# A minibinder for a Halieaceae thioesterase domain-containing protein

## The site

This site asks a binder to cover scattered nonpolar patches while accommodating the acidic side chains and exposed backbone between them. The target is a thioesterase domain-containing protein from Halieaceae, and the binder is a 69-residue, three-helix miniprotein. All structures and binding outcomes here are computed, and no affinity measurement backs them.

Target sequence: MTGRKKQGHFSALNITLVDCGDDWAEMSLTPTAALIGDPSTGALHSGPITTLLDSALGIAASVALPRLGFAPTIDLRVDHLRMANVNEPLIARGEVIRITRNVLFAKGSVRQGDVEIAHAVGNFVRLSDDVLAMAEAHIKQQLDTMENSDES

Starting binder sequence: SRRRRIRRRLRRILERQLRFLDFYERFPDRFEEIAEELGVPLPDGRFRIPRSMIRRKKAFLRSLIRQLS

Modelled complex:
């Protein structure tokens, strides 16, 4: 088992939004030499690709859910189809497949130019706006019971 | 424009997600209690987000909110 401290060291991935609609999102990651995982082939680490996919599917899920749009990832299965290289941006598109009462299903893919690098399917917890609103009200109530009157 | 409207909506969604993650980080057991009280099923009967994942998600959300501002 390898150590995980390097992941925190590389956590500054520059993932940006390209575009989004009502149930989809397109995200970009511009690779750097630091992301090369195999120097002999120039292949990028798979971790950044997985992170980009999770981001794209997660943003797609967020825009598709009315009001709060929070859908934490339950599971993400990624099929890595081809080697990615440092020479072109990684572009991911995620889209919602289905929304049930408690689970949102999404899919997505990553490409460099016209070449598909990976694709994924993911399941996300659907939290209703009422649950989130009640949680927020609970926090506010706890903070208000600690409130003191003062000059400010 | 439609694009500007969608981007404003997304920014608000992400800001609420940050607020929820702050709540969850402080009261992780309380979230499970609220979900049970409302009859919302959780995966495998429990739902626990690792602290390292919370930190990474908050950093990502802040970065994206900045882009959308």
């Amino acid at each position: 088992m390898t150590g995980r401290k390097k992941q925190g060291h590389f956590s500054a991935l520059n993932i940006t939004l390209v575009d989004c609609g009502d149930d989809w999102a397109e995200m970009s990651l511009t690779p750097t030499a630091a992301l090369i995982g195999d120097p002999s082939t120039g292949a990028l680490h798979s971790g950044p690709i997985t992170t980009l996919l999770d981001s794209a599917l997660g943003i797609a899920a967020s825009v598709a859910l009315p009001r709060l749009g929070f859908a934490p990832t339950i599971d993400l299965r990624v099929d890595h189809l081809r080697m990615a290289n440092v020479n072109e941006p990684l572009i991911a598109r995620g889209e919602v497949i289905r929304i049930t009462r408690n689970v949102l299903f999404a899919k997505g893919s990553v490409r460099q130019g016209d070449v598909e690098i990976a694709h994924a399917v993911g399941n996300f917890v659907r939290l209703s706006d009422d649950v989130l609103a009640m949680a927020e009200a609970h926090i506010k109530q706890q903070l208000d019971t600690m409130e003191n009157s003062d000059e400010s | 424009s439609r694009r500007r409207r969608i981007r404003r909506r997304l920014r608000r969604i992400l800001e609420r997600q940050l607020r929820f993650l702050d709540f969850y980080e402080r009261f992780p057991d309380r979230f499970e209690e609220i979900a049970e009280e409302l009859g919302v099923p959780l995966p495998d009967g429990r739902f626990r987000i690792p602290r390292s994942m919370i930190r990474r998600k908050k950093a990502f959300l802040r970065s994206l909110i900045r882009q959308l501002s």

Substitutions are always in the binder. Each mutant is made from, and compared with, the baseline, meaning the best design so far.

## Helix 1 and its neighbours

The mutant F23W, P41R, L68Y shows a large loss of predicted affinity. In the baseline, binder F23 lies against target I139, binder P41 meets target N102, and binder L68 grazes target L17. The mutant cannot be placed reliably on the target. All three replacements are bulkier, so crowding is possible, but none can be singled out.

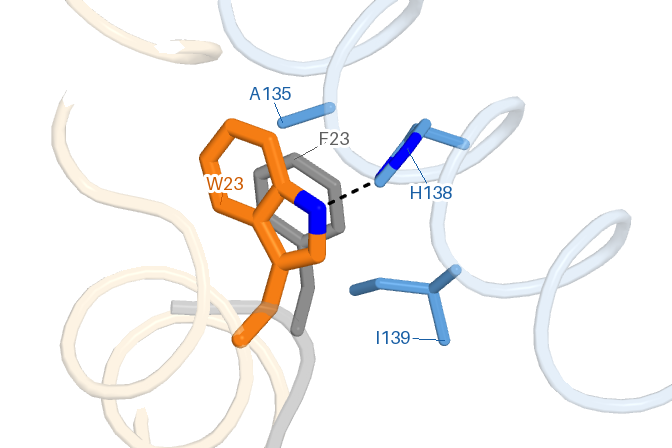
F23W beside target A135, H138 and I139, with the old side chain gray, the new one orange and target residues blue. In every panel, a dashed line is a polar contact in that particular model; the description keeps to bonds found in a majority of the models.

After R9K, R19K and F27L, the binder is predicted to hold the target far more loosely. Binder R9 originally hydrogen-bonds to the backbone of target V63, and binder F27 rests on target I139, while binder R19 has no lasting contact. The mutant's binding position is uncertain. Both lysines preserve charge, so a loss of reach or side-chain shape may matter instead.

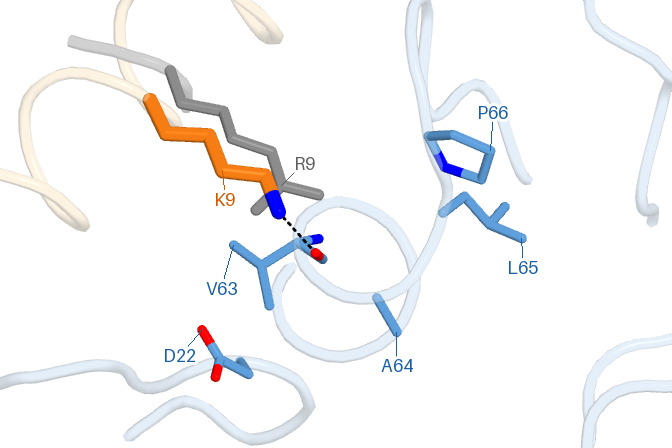
R9K near target D22, V63, A64, L65 and P66.

For R9F alone, predicted binding falls sharply. Phenylalanine cannot replace the arginine's hydrogen bond to the target V63 backbone, and no dependable arrangement of the complex emerges. This suggests that the position needs a long hydrogen-bond donor, which could also account for the preceding mutant.

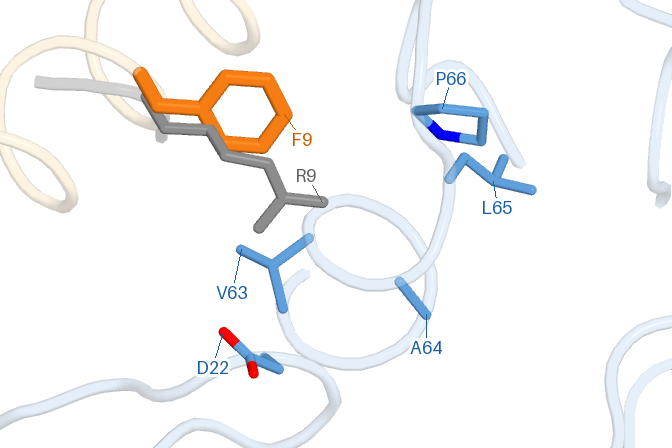
R9F near target D22, V63, A64, L65 and P66.

Making R7W, R9V and F23V together lowers predicted binding greatly. Binder R7 only brushes target L17 in the baseline, but the valines remove the donor to target V63 and the ring against target I139. Placement is again unreliable, and losing binder R9 may be explanation enough.

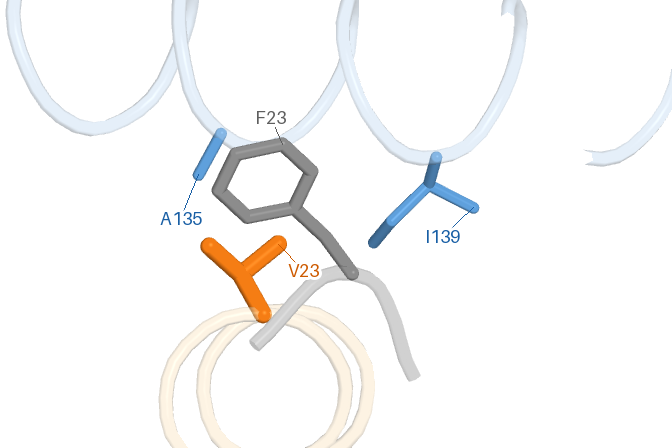
F23V beside target A135 and I139.

## The face opposite the target's C-terminal helix

The mutant R19E shows a loss of predicted affinity. Neither side chain holds a persistent contact, and the new contact between binder V40 and target V131 does not explain a decline. A plausible cause is electrostatic, since a positive charge becomes negative in the vicinity of target E136.

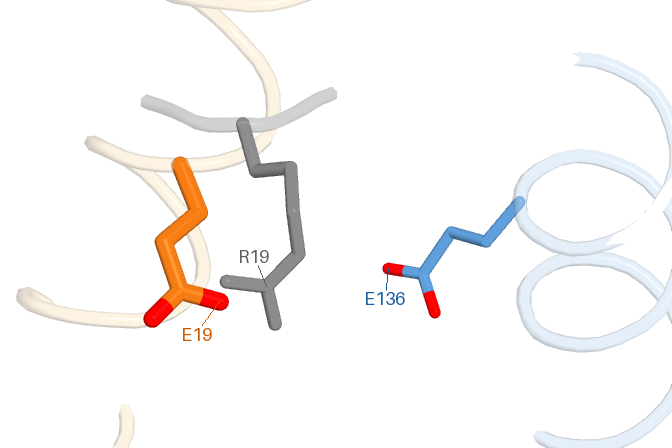
R19E with target E136.

With R7I, R9M, I34T and L38F, the modelled hold on the target is much weaker. In the baseline, binder I34 covers target A135 and binder L38 covers target V131 and M134. The mutant has no trustworthy docked structure. Because methionine also removes the donor at binder position 9, the helix 2 substitutions cannot be judged separately.

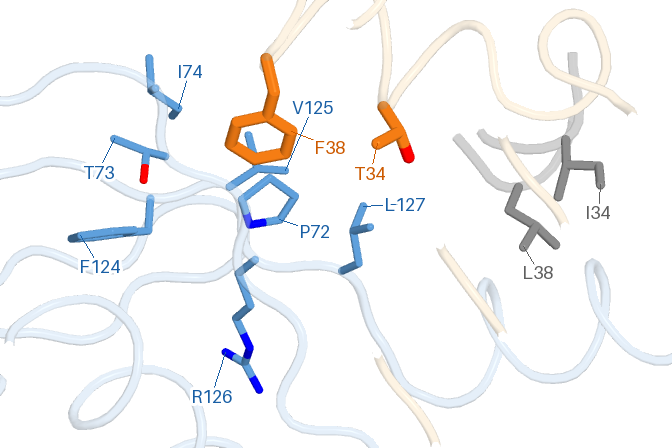
L38F and I34T, with the mutant laid onto the earlier design's pose, near target P72, I74, V125 and L127.

For R19E, I34L, L38A and P43E, predicted binding goes down. Binder L34 still meets target A135, but the short binder A38 loses target M134 and hardly reaches V131. Binder E43 gives up the proline's contact with target I74, and binder E19 just skims target I139. Elsewhere, binder F20 gains target L68 while binder F60 loses target I59. Reduced nonpolar coverage may contribute, although R19E is unfavorable on its own.

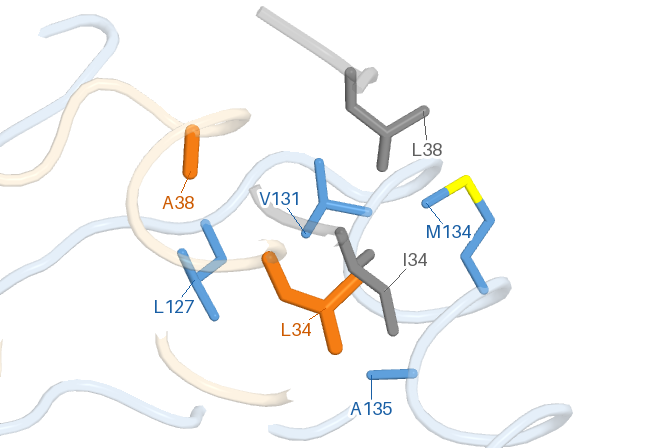
I34L and L38A beside target L127, V131, M134 and A135.

## The target strand from T16 to C20

Introducing Q67D reduces predicted binding. Binder Q67 contacts target T16 and L17 and hydrogen-bonds to the L17 backbone. Aspartate, which is shorter and has no side-chain donor, keeps only the T16 contact. Binder F20, F23 and F31 gain contacts on the target's C-terminal helix, but binder L10 and I13 lose target V63 and S62, respectively. The glutamine probably helps hold this side of the binder in place.

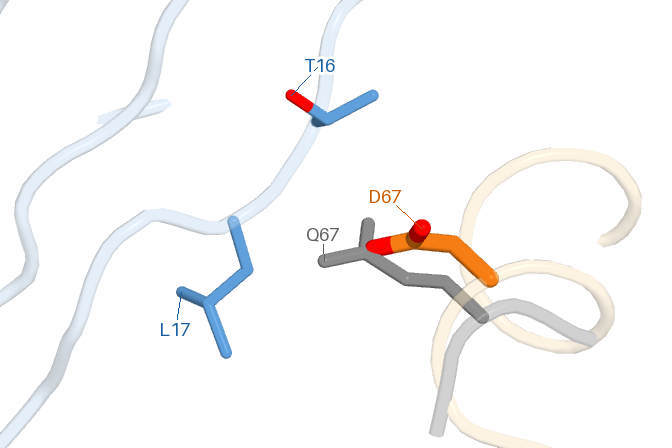
Q67D beside target T16 and L17.

The mutant I6H shows a gain in predicted affinity. Isoleucine offers only nonpolar contact with target C20. Histidine lies against target C20 and G21 and hydrogen-bonds to both the C20 backbone and D22, while binder L10 also reaches C20. A ring that combines packing with polar bonding appears to suit the turn at the end of this strand. I6H joins the baseline.

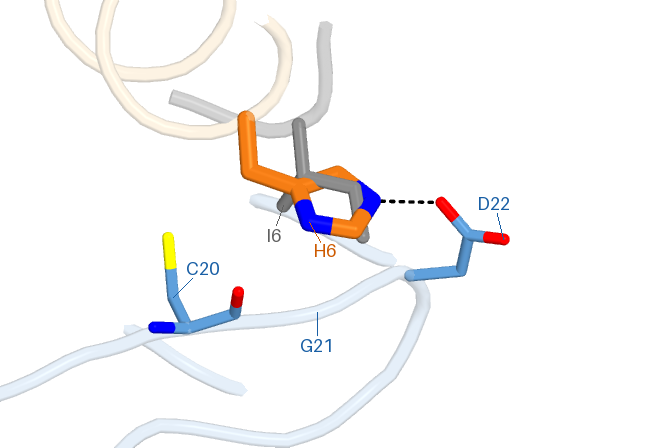
I6H beside target C20, G21 and D22.

## Helix 2, the long loop and their surroundings

After A35F, V40N and P43L, the binder is expected to hold the target more tightly. Binder F35 covers target L127 and V131, where alanine scarcely reached V131. Binder N40 trades the valine's contact with target V131 for contact and a backbone hydrogen bond with target N102. Binder L43 settles on target V125, which proline only grazed along with I74. These gains seem to outweigh losses elsewhere, including the contacts of binder L10 with target V63 and binder F31 with target L127. All three substitutions are carried forward, with their individual shares unknown.

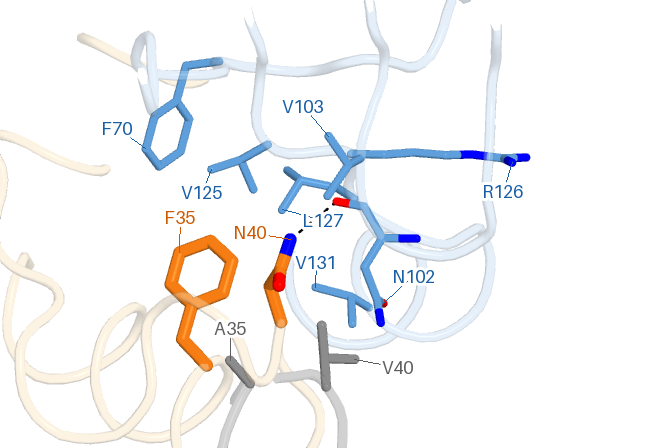
V40N and A35F, with the old binder laid onto the new pose, near target N102, V125, L127 and V131.

For R3E, F35Y and F47W, predicted binding drops steeply. Binder R3 forms a salt bridge with target D19 that glutamate cannot keep. Binder Y35 retains target L127 but loses V131, and binder W47 meets target P72 as the phenylalanine does. The lost ion pair and the hydroxyl added at a nonpolar patch are both possible causes.

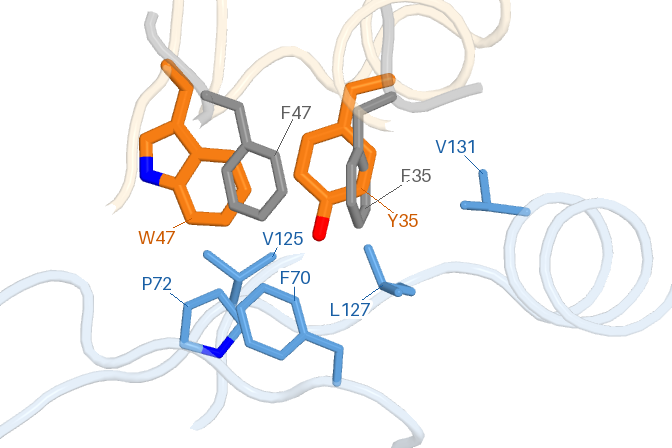
F35Y and F47W near target F70, P72, V125, L127 and V131.

Making S52E leaves predicted binding about where it was. Neither serine nor glutamate at this helix 3 position engages the target consistently, which probably explains why the charge is tolerated. Binder H6 loses its hydrogen bond to the target C20 backbone without an evident penalty. The baseline is unchanged.

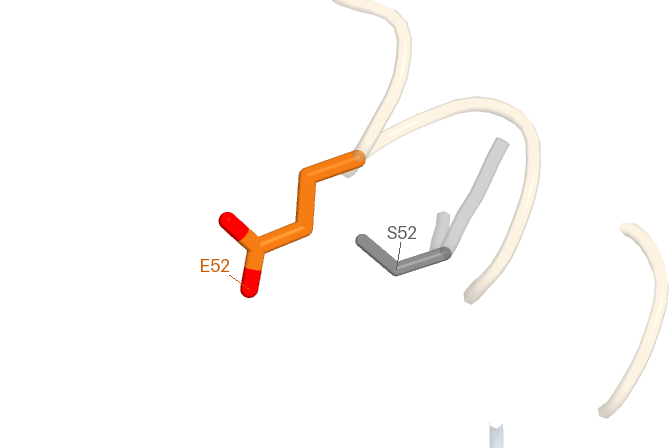
S52E, with no target residue close enough to be drawn.

The mutant R30P shows a large loss of predicted affinity. Binder R30 has no stable contact in the current baseline, whereas proline touches target H138. Binder F31 and I34 gain target L127 and V131, respectively, but the distant binder H6 stops resting against target C20 and G21. Proline restricts the backbone and lacks an amide hydrogen, so it may distort helix 2 and shift the whole binder.

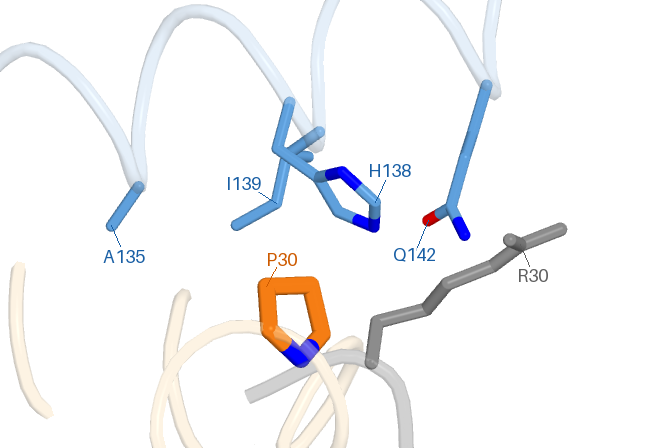
R30P near target A135, H138, I139 and Q142.

## The helix 1 and helix 3 faces and adjoining loops

With R9L, L42I, F47E and F60G, the predicted grip on the target is far looser. In the baseline, binder L42 contacts target V103, binder F47 contacts target P72, and binder F60 sits among target I15, M27, S55 and I59. The mutant cannot be positioned with any certainty. Glycine removes the ring from that pocket and glutamate replaces a nonpolar contact with a charge, but the loss of binder R9 again confounds attribution.

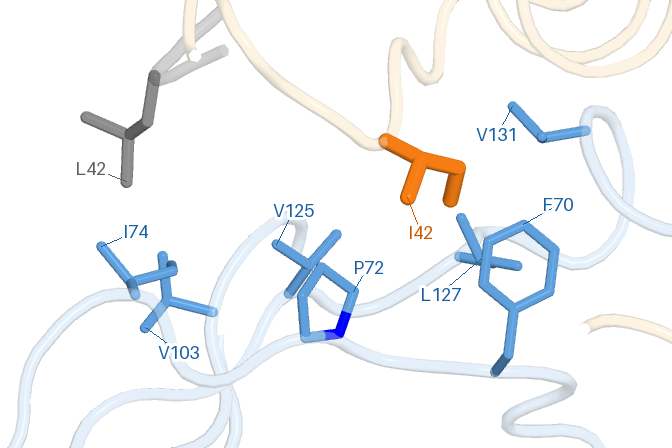
L42I, with the mutant laid onto the earlier design's pose, near target P72, V103, V125 and L127.

For F27Y, R30E, L43R and L64Y, predicted binding declines greatly. Binder position 27 moves from target Q142 and M146 to I139 and L143, and binder E30 only brushes target Q142. Binder R43 abandons target V125. Binder Y64 keeps target M27 and I59, exchanges L17 for I15 and hydrogen-bonds to S55. Meanwhile, binder H6 loses its packing against target C20 and G21, and binder N40 its packing against target N102. The new contacts apparently fail to compensate, and no one substitution can be blamed.

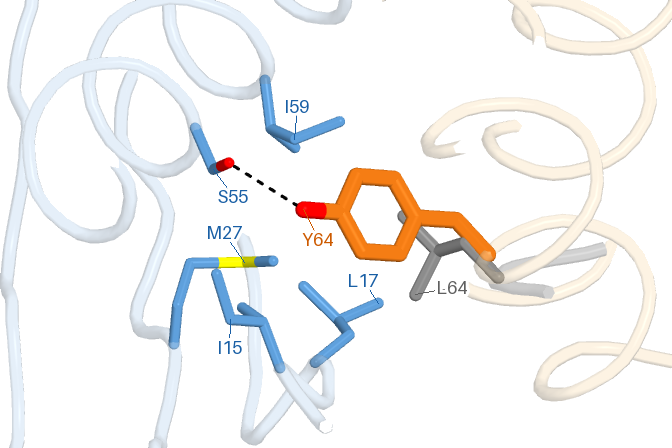
L64Y among target I15, L17, M27, S55 and I59.

Introducing R3E alone lowers predicted binding sharply. The salt bridge from binder R3 to target D19 gives way to two carboxylates in close proximity. Attraction turning into repulsion is the likely cause. This substitution could account for the earlier loss with F35Y and F47W, leaving their own effects unresolved.

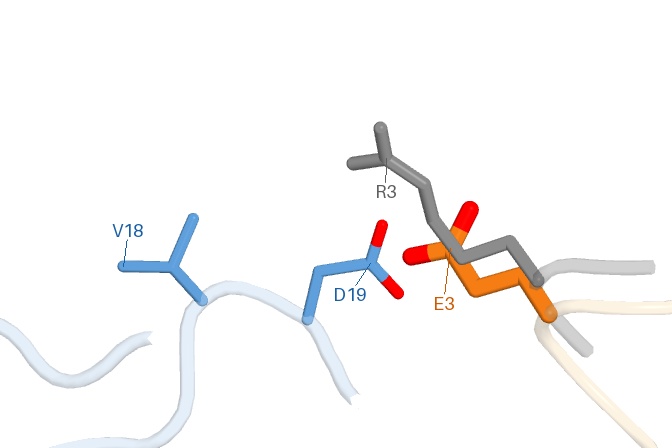
R3E beside target V18 and D19.

The mutant R16F, R30K, P41E, S52E shows rough parity in predicted affinity. Binder R16 hydrogen-bonds to the target P66 backbone in the baseline, whereas phenylalanine spreads across target L68, G69, L132 and E136. Binder R9 gains a hydrogen bond to the target L65 backbone, and binder I13 reaches target L68. Binder K30 lightly touches target H138 and Q142, and binder position 52 stays out of contact. However, binder positions 40 and 41 both lose packing against target N102. Gains and losses may cancel, and the baseline stands.

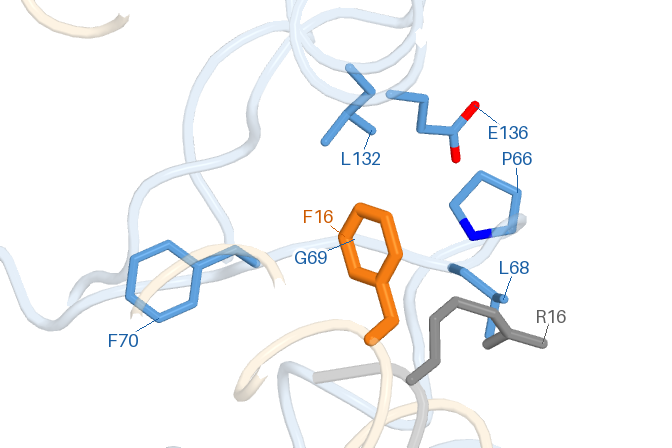
R16F near target P66, L68, G69, F70, L132 and E136.

After R16F, R19Q, F27Q and R30K, the binder is modelled to hold the target more tightly. Binder F16 again replaces the bond to target P66 with broad packing, accompanied by the same gains at binder R9 and I13. Binder Q19 contacts target I139, which the arginine does not, and brings no negative charge toward target E136. Binder Q27 exchanges packing on target Q142 and M146 for a hydrogen bond to Q142. Binder K30 rests on target H138, and binder F20 gains target L127. The advantage over the preceding mutant may come from the glutamines, from retaining binder P41, or both. All four substitutions are carried forward.

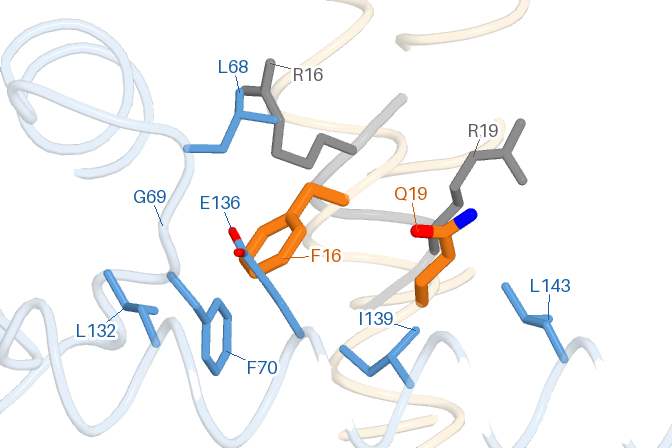
R16F and R19Q near target L68, F70, L132, E136, I139 and L143.

## The complete interface

The best design carries I6H, R16F, R19Q, F27Q, R30K, A35F, V40N and P43L. It is predicted to bind far better than the starting design, and its interface is modelled with confidence.

Final binder sequence: SRRRRHRRRLRRILEFQLQFLDFYERQPDKFEEIFEELGNPLLDGRFRIPRSMIRRKKAFLRSLIRQLS

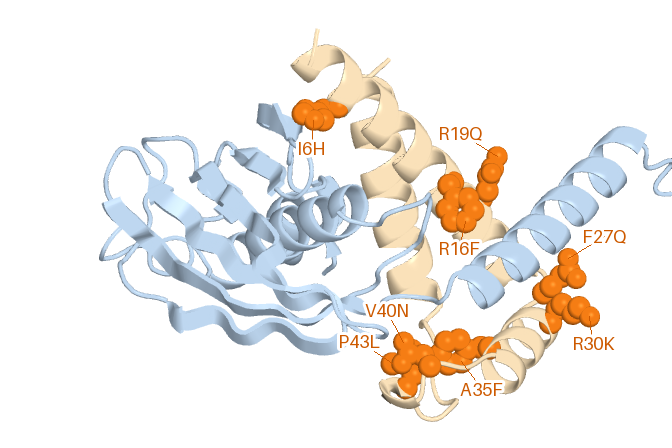
The final complex, with the target pale blue, the binder pale orange and side chains that differ from the start shown as orange spheres.

## What the predictions favor

The clearest preferences are for polar side chains at the edge of the site, each supported by a single substitution. The predictions favor arginine at binder position 3 near target D19, histidine at 6 against target C20 to D22, arginine at 9 reaching the target V63 and L65 backbone, and glutamine at 67 bonding to the target L17 backbone.

The nonpolar patches appear to call for substantial hydrophobic side chains, although this evidence comes from combined substitutions and modelled contacts. Binder L10, I13, F60 and L64 cover the target surface around M27, I59 and V63. Binder F16, F20 and F23 span target L68, F70, L132 and I139. Binder I34, F35 and L38 cover target L127, V131 and M134, while binder L43 and F47 meet target V125 and P72. Neutral amides at binder positions 17, 27 and 40 supply hydrogen bonds to target S62, Q142 and N102, respectively.

The predictions disfavor acidic residues at binder positions 3, 19 and 67, proline at 30, and every tested mutant that replaces R9. Glutamate is tolerated at binder position 52, away from the target. A new local contact is not enough in itself, since several mutants gain one while losing contacts elsewhere and are predicted to bind less well.